Side-chain choices for a nanobody against an Arcobacteraceae Mor domain protein

A phenylalanine on one of the target's helices marks the spot where all three binding loops (CDRs) of the starting nanobody meet, amid other nonpolar side chains, arginines and lysines. The target is a Mor transcription activator domain-containing protein from Arcobacteraceae.

Target sequence: MSANHFNVYELLVSNIGEEKAFELCEKLGGIDLTIPTKAHKTYRVRVLVNKHKEILKDENKKNRFVKIFSKELKISKSVIYKILKENEND

Starting nanobody: QLQLVESGGGLVQAGGSMRLSCAASRNITSHIVGWHRQAPGKQRELVAKIIGDITYYADSVKGRFTISRDNTKNTVYLQMNSLKVEDTAVYYCAAYNIFTLRTYWGQGTQVTVSS

Numbering runs sequentially along each chain, not by an antibody scheme, which makes that phenylalanine the target's Phe69. All structures and binding effects here are a model's predictions, plausible but never measured. Each candidate is made from, and compared with, the best design so far, called the incumbent; mutations are always in the binder.

1. Q: The binder's Tyr96, in CDR3, rests against the target's Leu48 and Lys51. What does Y96L do to predicted affinity? A: It raises it, and this candidate becomes the incumbent. Leu96 keeps only Lys51, while the binder's Leu101 picks up Leu48. The binder's Ser30 loses its hydrogen bond to target Glu72, and its Lys49 and Ile51 leave target Ile55. The smaller side chain may let CDR3 settle well enough to outweigh those losses.

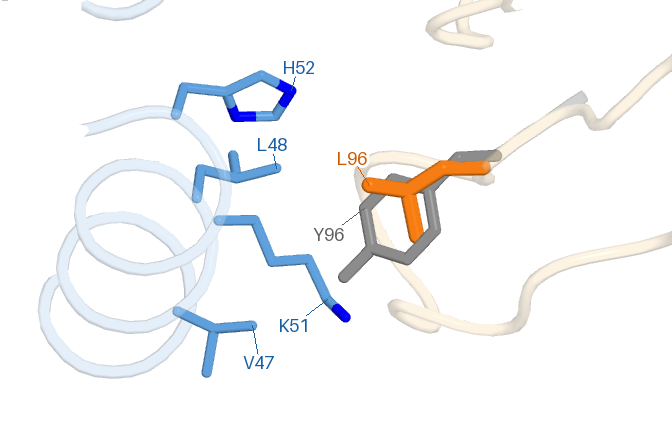
Y96L, with the old side chain gray, the new one orange, and target Val47, Leu48, Lys51 and His52 blue. The close-ups each come from a single predicted structure, whose polar contacts are dashed; the text follows the consensus of the predictions, so the two can differ.

2. Q: In CDR3, Phe99 touches target Arg44 and Leu73 and makes a backbone hydrogen bond to Arg44, while the binder's Leu101 lies against target Tyr43, Arg44, Val47 and Leu48. Is F99D with L101K an upgrade or a downgrade? A: A large predicted downgrade. No reliable bound arrangement emerges. Charges probably suit this nonpolar packing poorly, though neither mutation can be blamed alone.

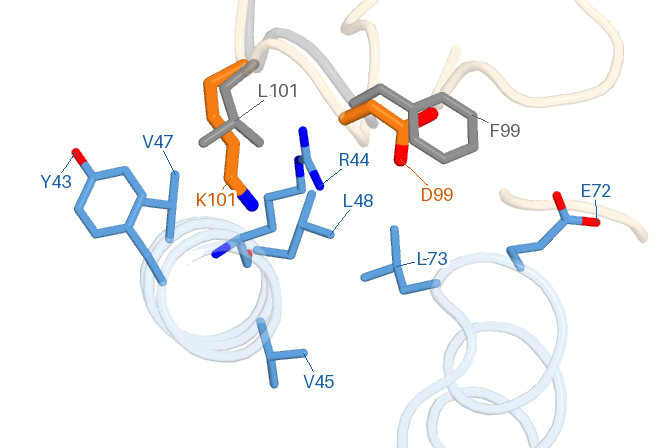
F99D and L101K laid onto the incumbent's pose, near target Tyr43, Arg44, Leu48 and Leu73.

3. Q: In CDR2, Asp53 forms a salt bridge with target Arg64, and its neighbor Ile54 contacts target Lys61, Arg64, Phe65 and Ile68. Is D53W with I54D a gain, a loss or neutral? A: A heavy loss in predicted binding. The model cannot place the binder with confidence. The pair removes the original salt-bridging group and puts a charge at a nonpolar contact, and either could be costly.

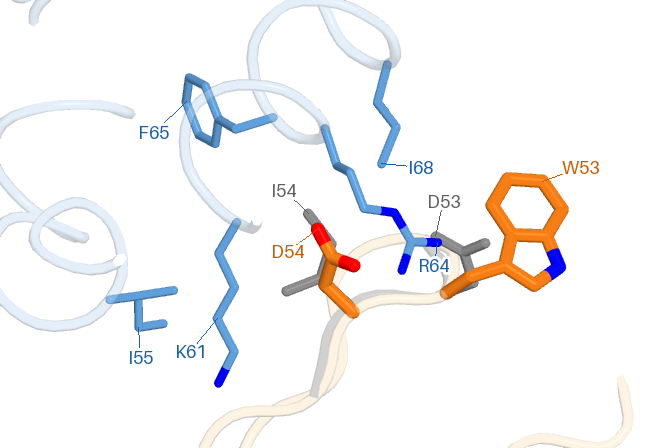
D53W and I54D overlaid on the incumbent's pose, with target Lys61, Arg64, Phe65 and Ile68.

4. Q: Take the binder's Ile54 alone, still against target Lys61, Arg64, Phe65 and Ile68. Is I54M an upgrade? A: Yes, a predicted upgrade, and the incumbent now carries Y96L and I54M. Met54 keeps all those partners except Ile68, and the binder's Tyr56 loses target Glu54. The contacts alone do not explain the gain; perhaps flexible, unbranched methionine fits better along the lysine and arginine stems.

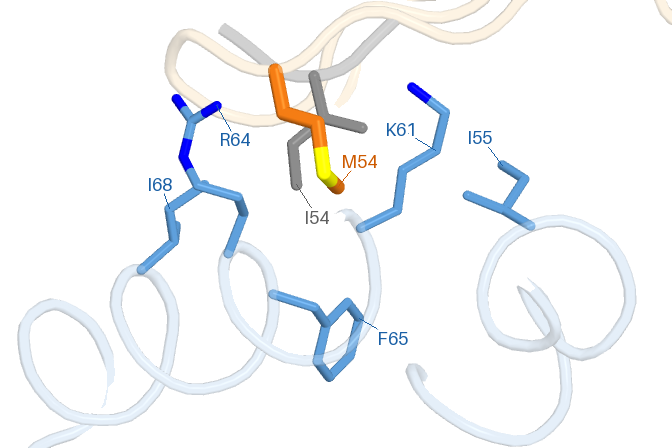
I54M among target Ile55, Lys61, Arg64, Phe65 and Ile68.

5. Q: Ile32, in CDR1, touches target Phe69, and the binder's Met54 touches target Lys61, Arg64 and Phe65. What do I32L and M54R together do to affinity? A: They sharply reduce it, in the prediction. No trustworthy complex results. Arginine may be repelled by the two basic target residues, but the reshaped side chain at 32 could also matter.

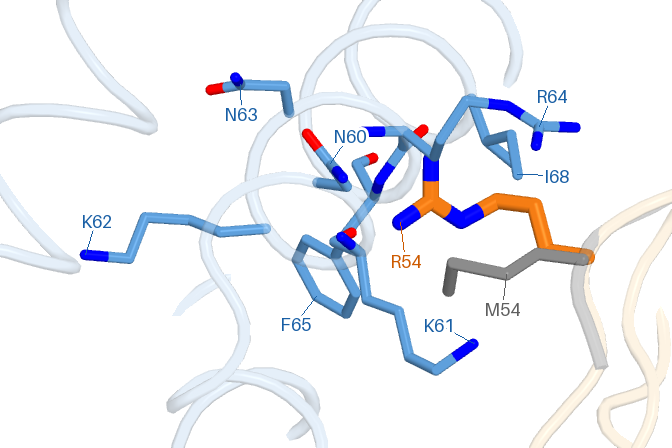
M54R set onto the incumbent's pose, near target Lys61, Arg64 and Phe65.

6. Q: The binder's Phe99 meets target Leu73 and Arg44, with a backbone hydrogen bond to the latter. Is F99P a step up or down for binding? A: A long step down, as computed. The binder's position becomes uncertain. Losing the large ring probably costs packing, and proline may also distort the loop.

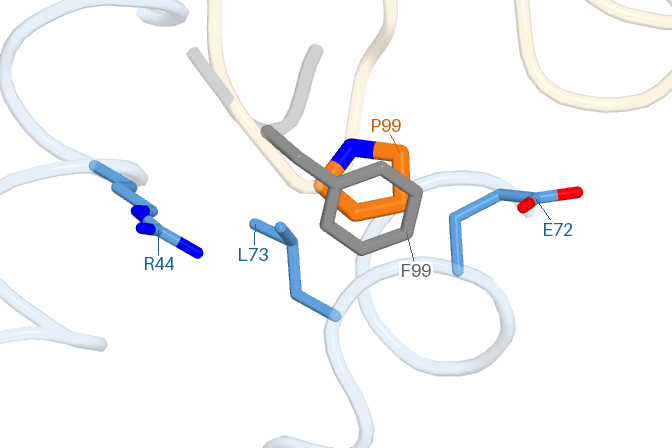
F99P beside target Arg44, Glu72 and Leu73.

7. Q: Ile51, in CDR2, sits against target His52 and Phe69, and the binder's Phe99 against target Arg44 and Leu73. How would you label I51V with F99R: gain, loss or neutral? A: A large predicted loss. There is no dependable pose to inspect. Valine may leave a gap, and arginine would bring positive charge near the target's Arg44, but the two effects cannot be separated.

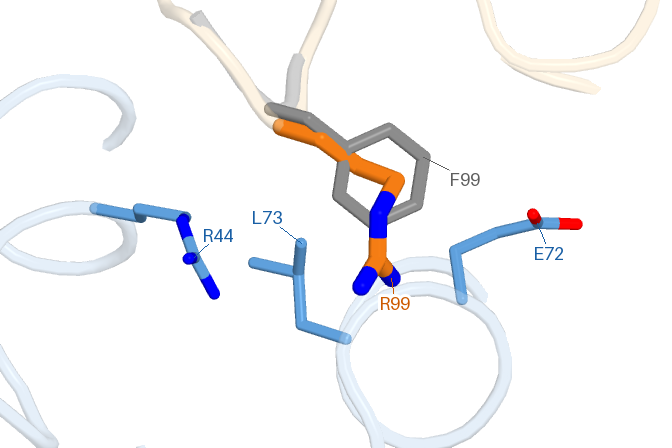
F99R with target Arg44, Glu72 and Leu73.

8. Q: The binder's Asp53 pairs with target Arg64, and its Phe99 contacts target Arg44 and Leu73. Is D53Y with F99Y an upgrade? A: No, a steep predicted downgrade. The model finds no convincing placement. Tyrosine keeps the ring at 99 but cannot form a salt bridge at 53, so the lost charge is a plausible cause, although the added hydroxyl at 99 may hurt too.

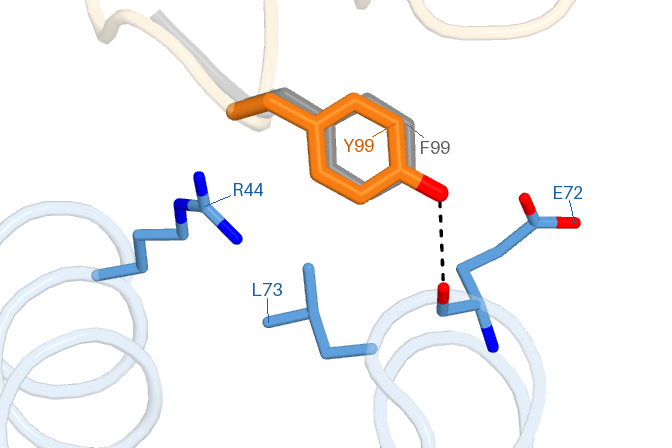
F99Y near target Arg44, Glu72 and Leu73.

9. Q: Ile98, in CDR3, lies against target Phe69, Glu72 and Leu73. What does I98E do to affinity? A: It greatly reduces predicted affinity. No new contacts can be read with confidence. A carboxylate here would face two nonpolar side chains and another acid, probably an unfavorable setting on both counts.

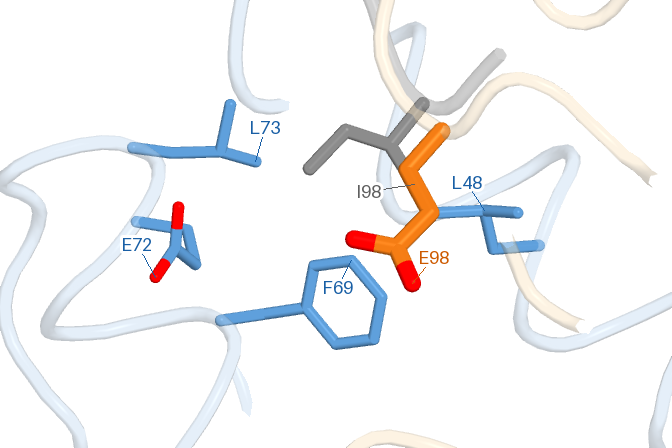
I98E among target Leu48, Phe69, Glu72 and Leu73.

10. Q: Now the binder's Asp53, the partner of target Arg64, changes by itself. Is D53S an upgrade or a downgrade? A: A major downgrade in modelled binding. The complex is no longer well defined. Serine is small and polar but uncharged, which suggests that the salt bridge matters and that polarity alone cannot replace it.

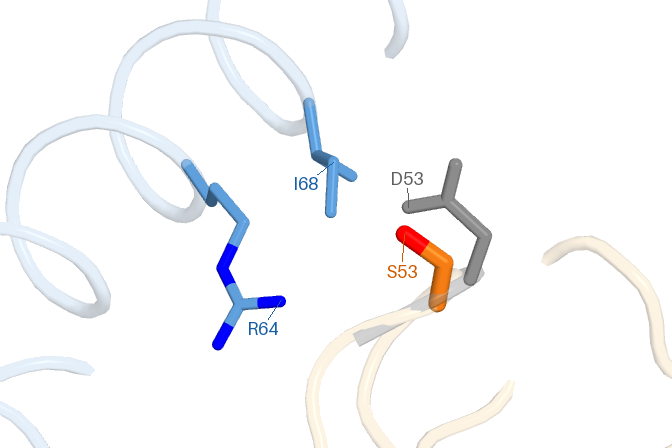
D53S beside target Arg64 and Ile68.

11. Q: The binder's Met54 contacts target Lys61, Arg64 and Phe65, and its Leu101 contacts target Tyr43, Arg44, Val47 and Leu48. Is M54W with L101W a gain, a loss or neutral? A: A severe predicted loss. No credible pose remains. Both positions stay hydrophobic, so tryptophan may simply be too bulky for one or both.

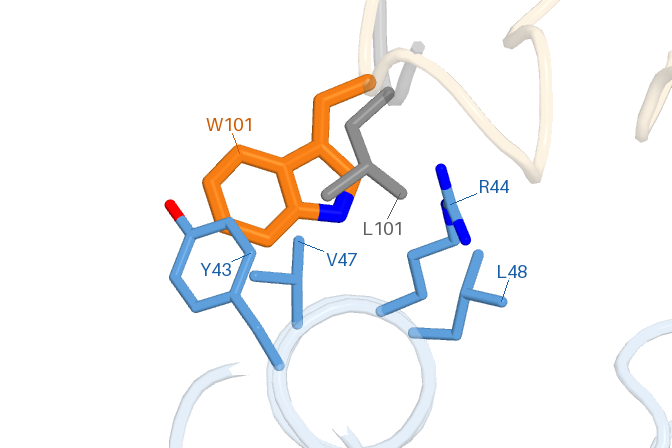
L101W laid onto the incumbent's pose, with target Tyr43, Arg44, Val47 and Leu48.

12. Q: Stay with the binder's Leu101, on the helical patch of target Tyr43, Arg44, Val47 and Leu48. Is L101R an upgrade? A: No, binding is expected to be far weaker. The model cannot settle on an arrangement. Arginine probably fits this patch less snugly than leucine, and its charge would sit close to the target's Arg44.

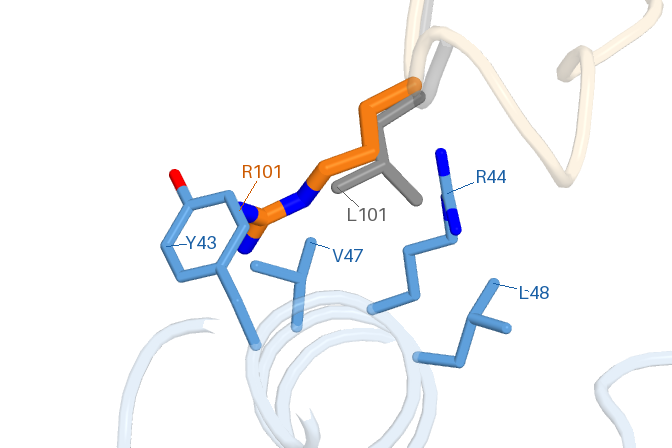
L101R overlaid on the incumbent's pose, against target Tyr43, Arg44, Val47 and Leu48.

13. Q: Gly52, in CDR2, only grazes target Ile68. What does G52P do to affinity? A: It lowers computed affinity a great deal. Pro52 does press against Ile68, and the binder's Asp53 gains a backbone hydrogen bond to target Arg64, so the contacts do not explain the result. The loop may need a backbone shape that is easy for glycine and strained for proline.

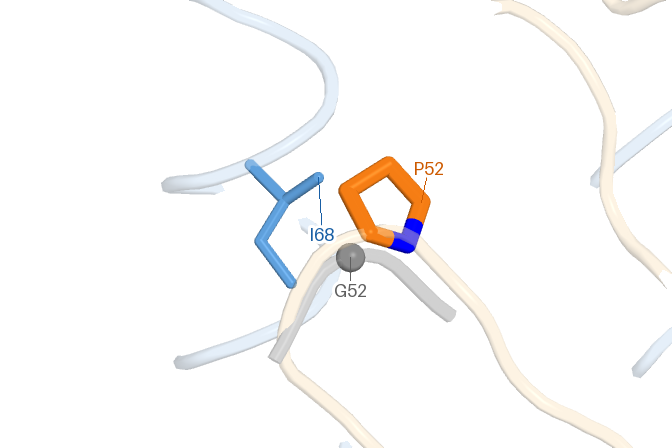
G52P next to target Ile68.

14. Q: The binder's Ile51 touches target His52 and Phe69. Is the isomer swap I51L an upgrade or a downgrade? A: A large predicted downgrade. The binder has no reliable placement. Since size and hydrophobicity hardly change, the exact shape of isoleucine seems to matter, either to the interface or to the loop itself.

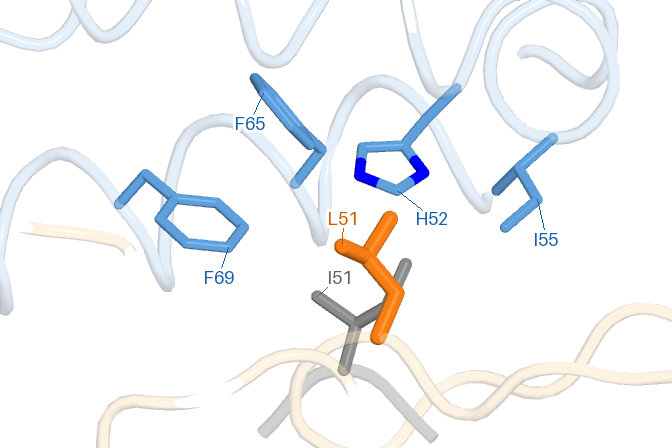
I51L among target His52, Ile55, Phe65 and Phe69.

15. Q: Tyr56, in CDR2, leans on target Ile55 and Lys61. Would you call Y56D a gain, a loss or neutral? A: About neutral for predicted binding, so the incumbent stays. Asp56 still touches Ile55 and forms a salt bridge with Lys61. The binder's Asp53 gains a backbone hydrogen bond to target Arg64 and its Leu96 gains contact with target Lys51, but its Thr55 loses a backbone hydrogen bond to target Lys61. These changes may roughly cancel.

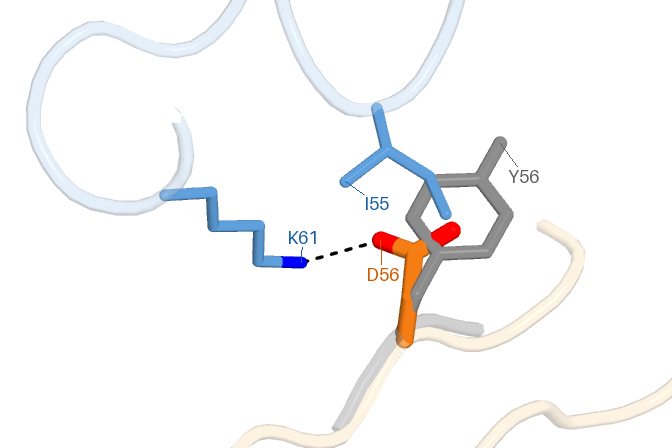
Y56D with target Ile55 and Lys61.

16. Q: Start again from the binder's Tyr56, against target Ile55 and Lys61. Is Y56F an upgrade? A: No, more of a predicted sidegrade, and it is not kept. Phe56 touches only Ile55, and the binder's Asp53 again adds a backbone hydrogen bond to target Arg64. With tyrosine, phenylalanine and aspartate faring alike, this position appears tolerant.

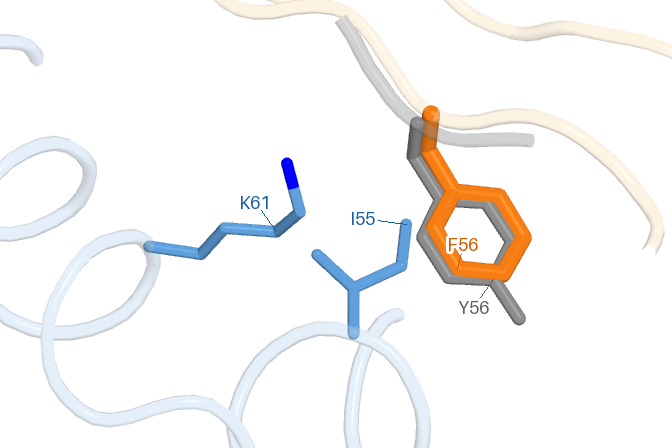
Y56F beside target Ile55 and Lys61.

17. Q: The binder's Phe99 contacts target Arg44 and Leu73 and holds Arg44 by a backbone hydrogen bond. What does F99A do to affinity? A: It cuts predicted affinity sharply. No well-defined complex appears. Alanine could in principle make the same backbone bond, so this result, like that for proline, points to the missing ring.

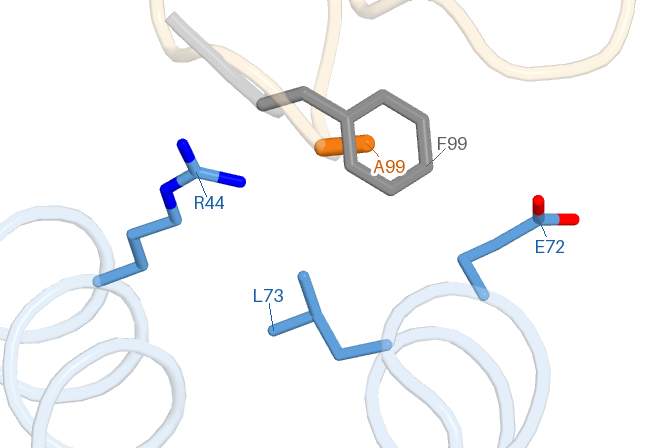
F99A near target Arg44, Glu72 and Leu73.

18. Q: In CDR3, Ile98 touches target Phe69, Glu72 and Leu73, while the binder's Thr103 has no consistent target contact. Is I98W with T103E an upgrade or a downgrade? A: A predicted upgrade, and both mutations enter the incumbent. Trp98 keeps Phe69 and Glu72, gives up Leu73 and reaches target Leu48. The binder's Leu96 gains contact with target Lys51, and its Phe99 loses packing against target Arg44 but keeps the hydrogen bond. Glu103 also lacks a steady partner. A broad ring spanning two helices is the likelier explanation, though no candidate isolates it.

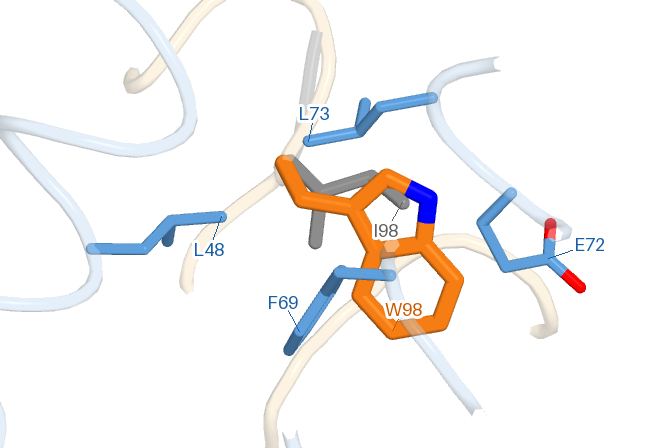
I98W among target Leu48, Phe69, Glu72 and Leu73.

The best design overall is candidate 18, carrying I54M, Y96L, I98W and T103E. It is predicted to bind far better than the start, with moderate confidence in the modelled interface.

Final nanobody: QLQLVESGGGLVQAGGSMRLSCAASRNITSHIVGWHRQAPGKQRELVAKIIGDMTYYADSVKGRFTISRDNTKNTVYLQMNSLKVEDTAVYYCAALNWFTLREYWGQGTQVTVSS

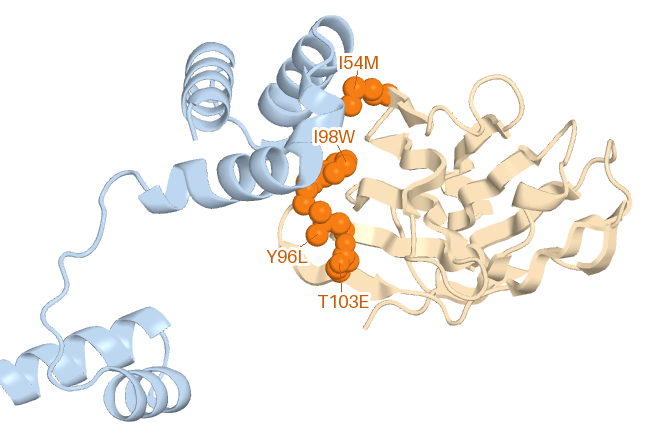
The whole final complex, with the target pale blue, the binder pale orange, and side chains that differ from the start as orange spheres.

What, then, does this target want? In CDR3, the predictions favor nonpolar side chains of the right size: leucine over tyrosine at 96 beside target Lys51, a large hydrophobic residue at 98 across target Leu48 and Phe69, phenylalanine at 99 against target Leu73, and leucine at 101 on target Tyr43, Arg44, Val47 and Leu48. Tryptophan fares best at 98, but is seen only together with T103E.

In CDR2, they favor isoleucine at 51 against target Phe69, glycine at 52, aspartate at 53 to pair with target Arg64, and methionine at 54 along target Lys61 and Arg64. Position 56 accepts either a ring or a small acid. The binder's Ile32, Lys49 and Thr55 complete the interface at target Phe69, His52 and Lys61 respectively, though none is varied alone.

The predictions argue against an acid at binder position 98, a positive charge at 101, removing the ring at 99 or the charge at 53, proline at 52, and even leucine at 51. Charged or very bulky residues at 54 also look risky, although that evidence comes only from paired mutations.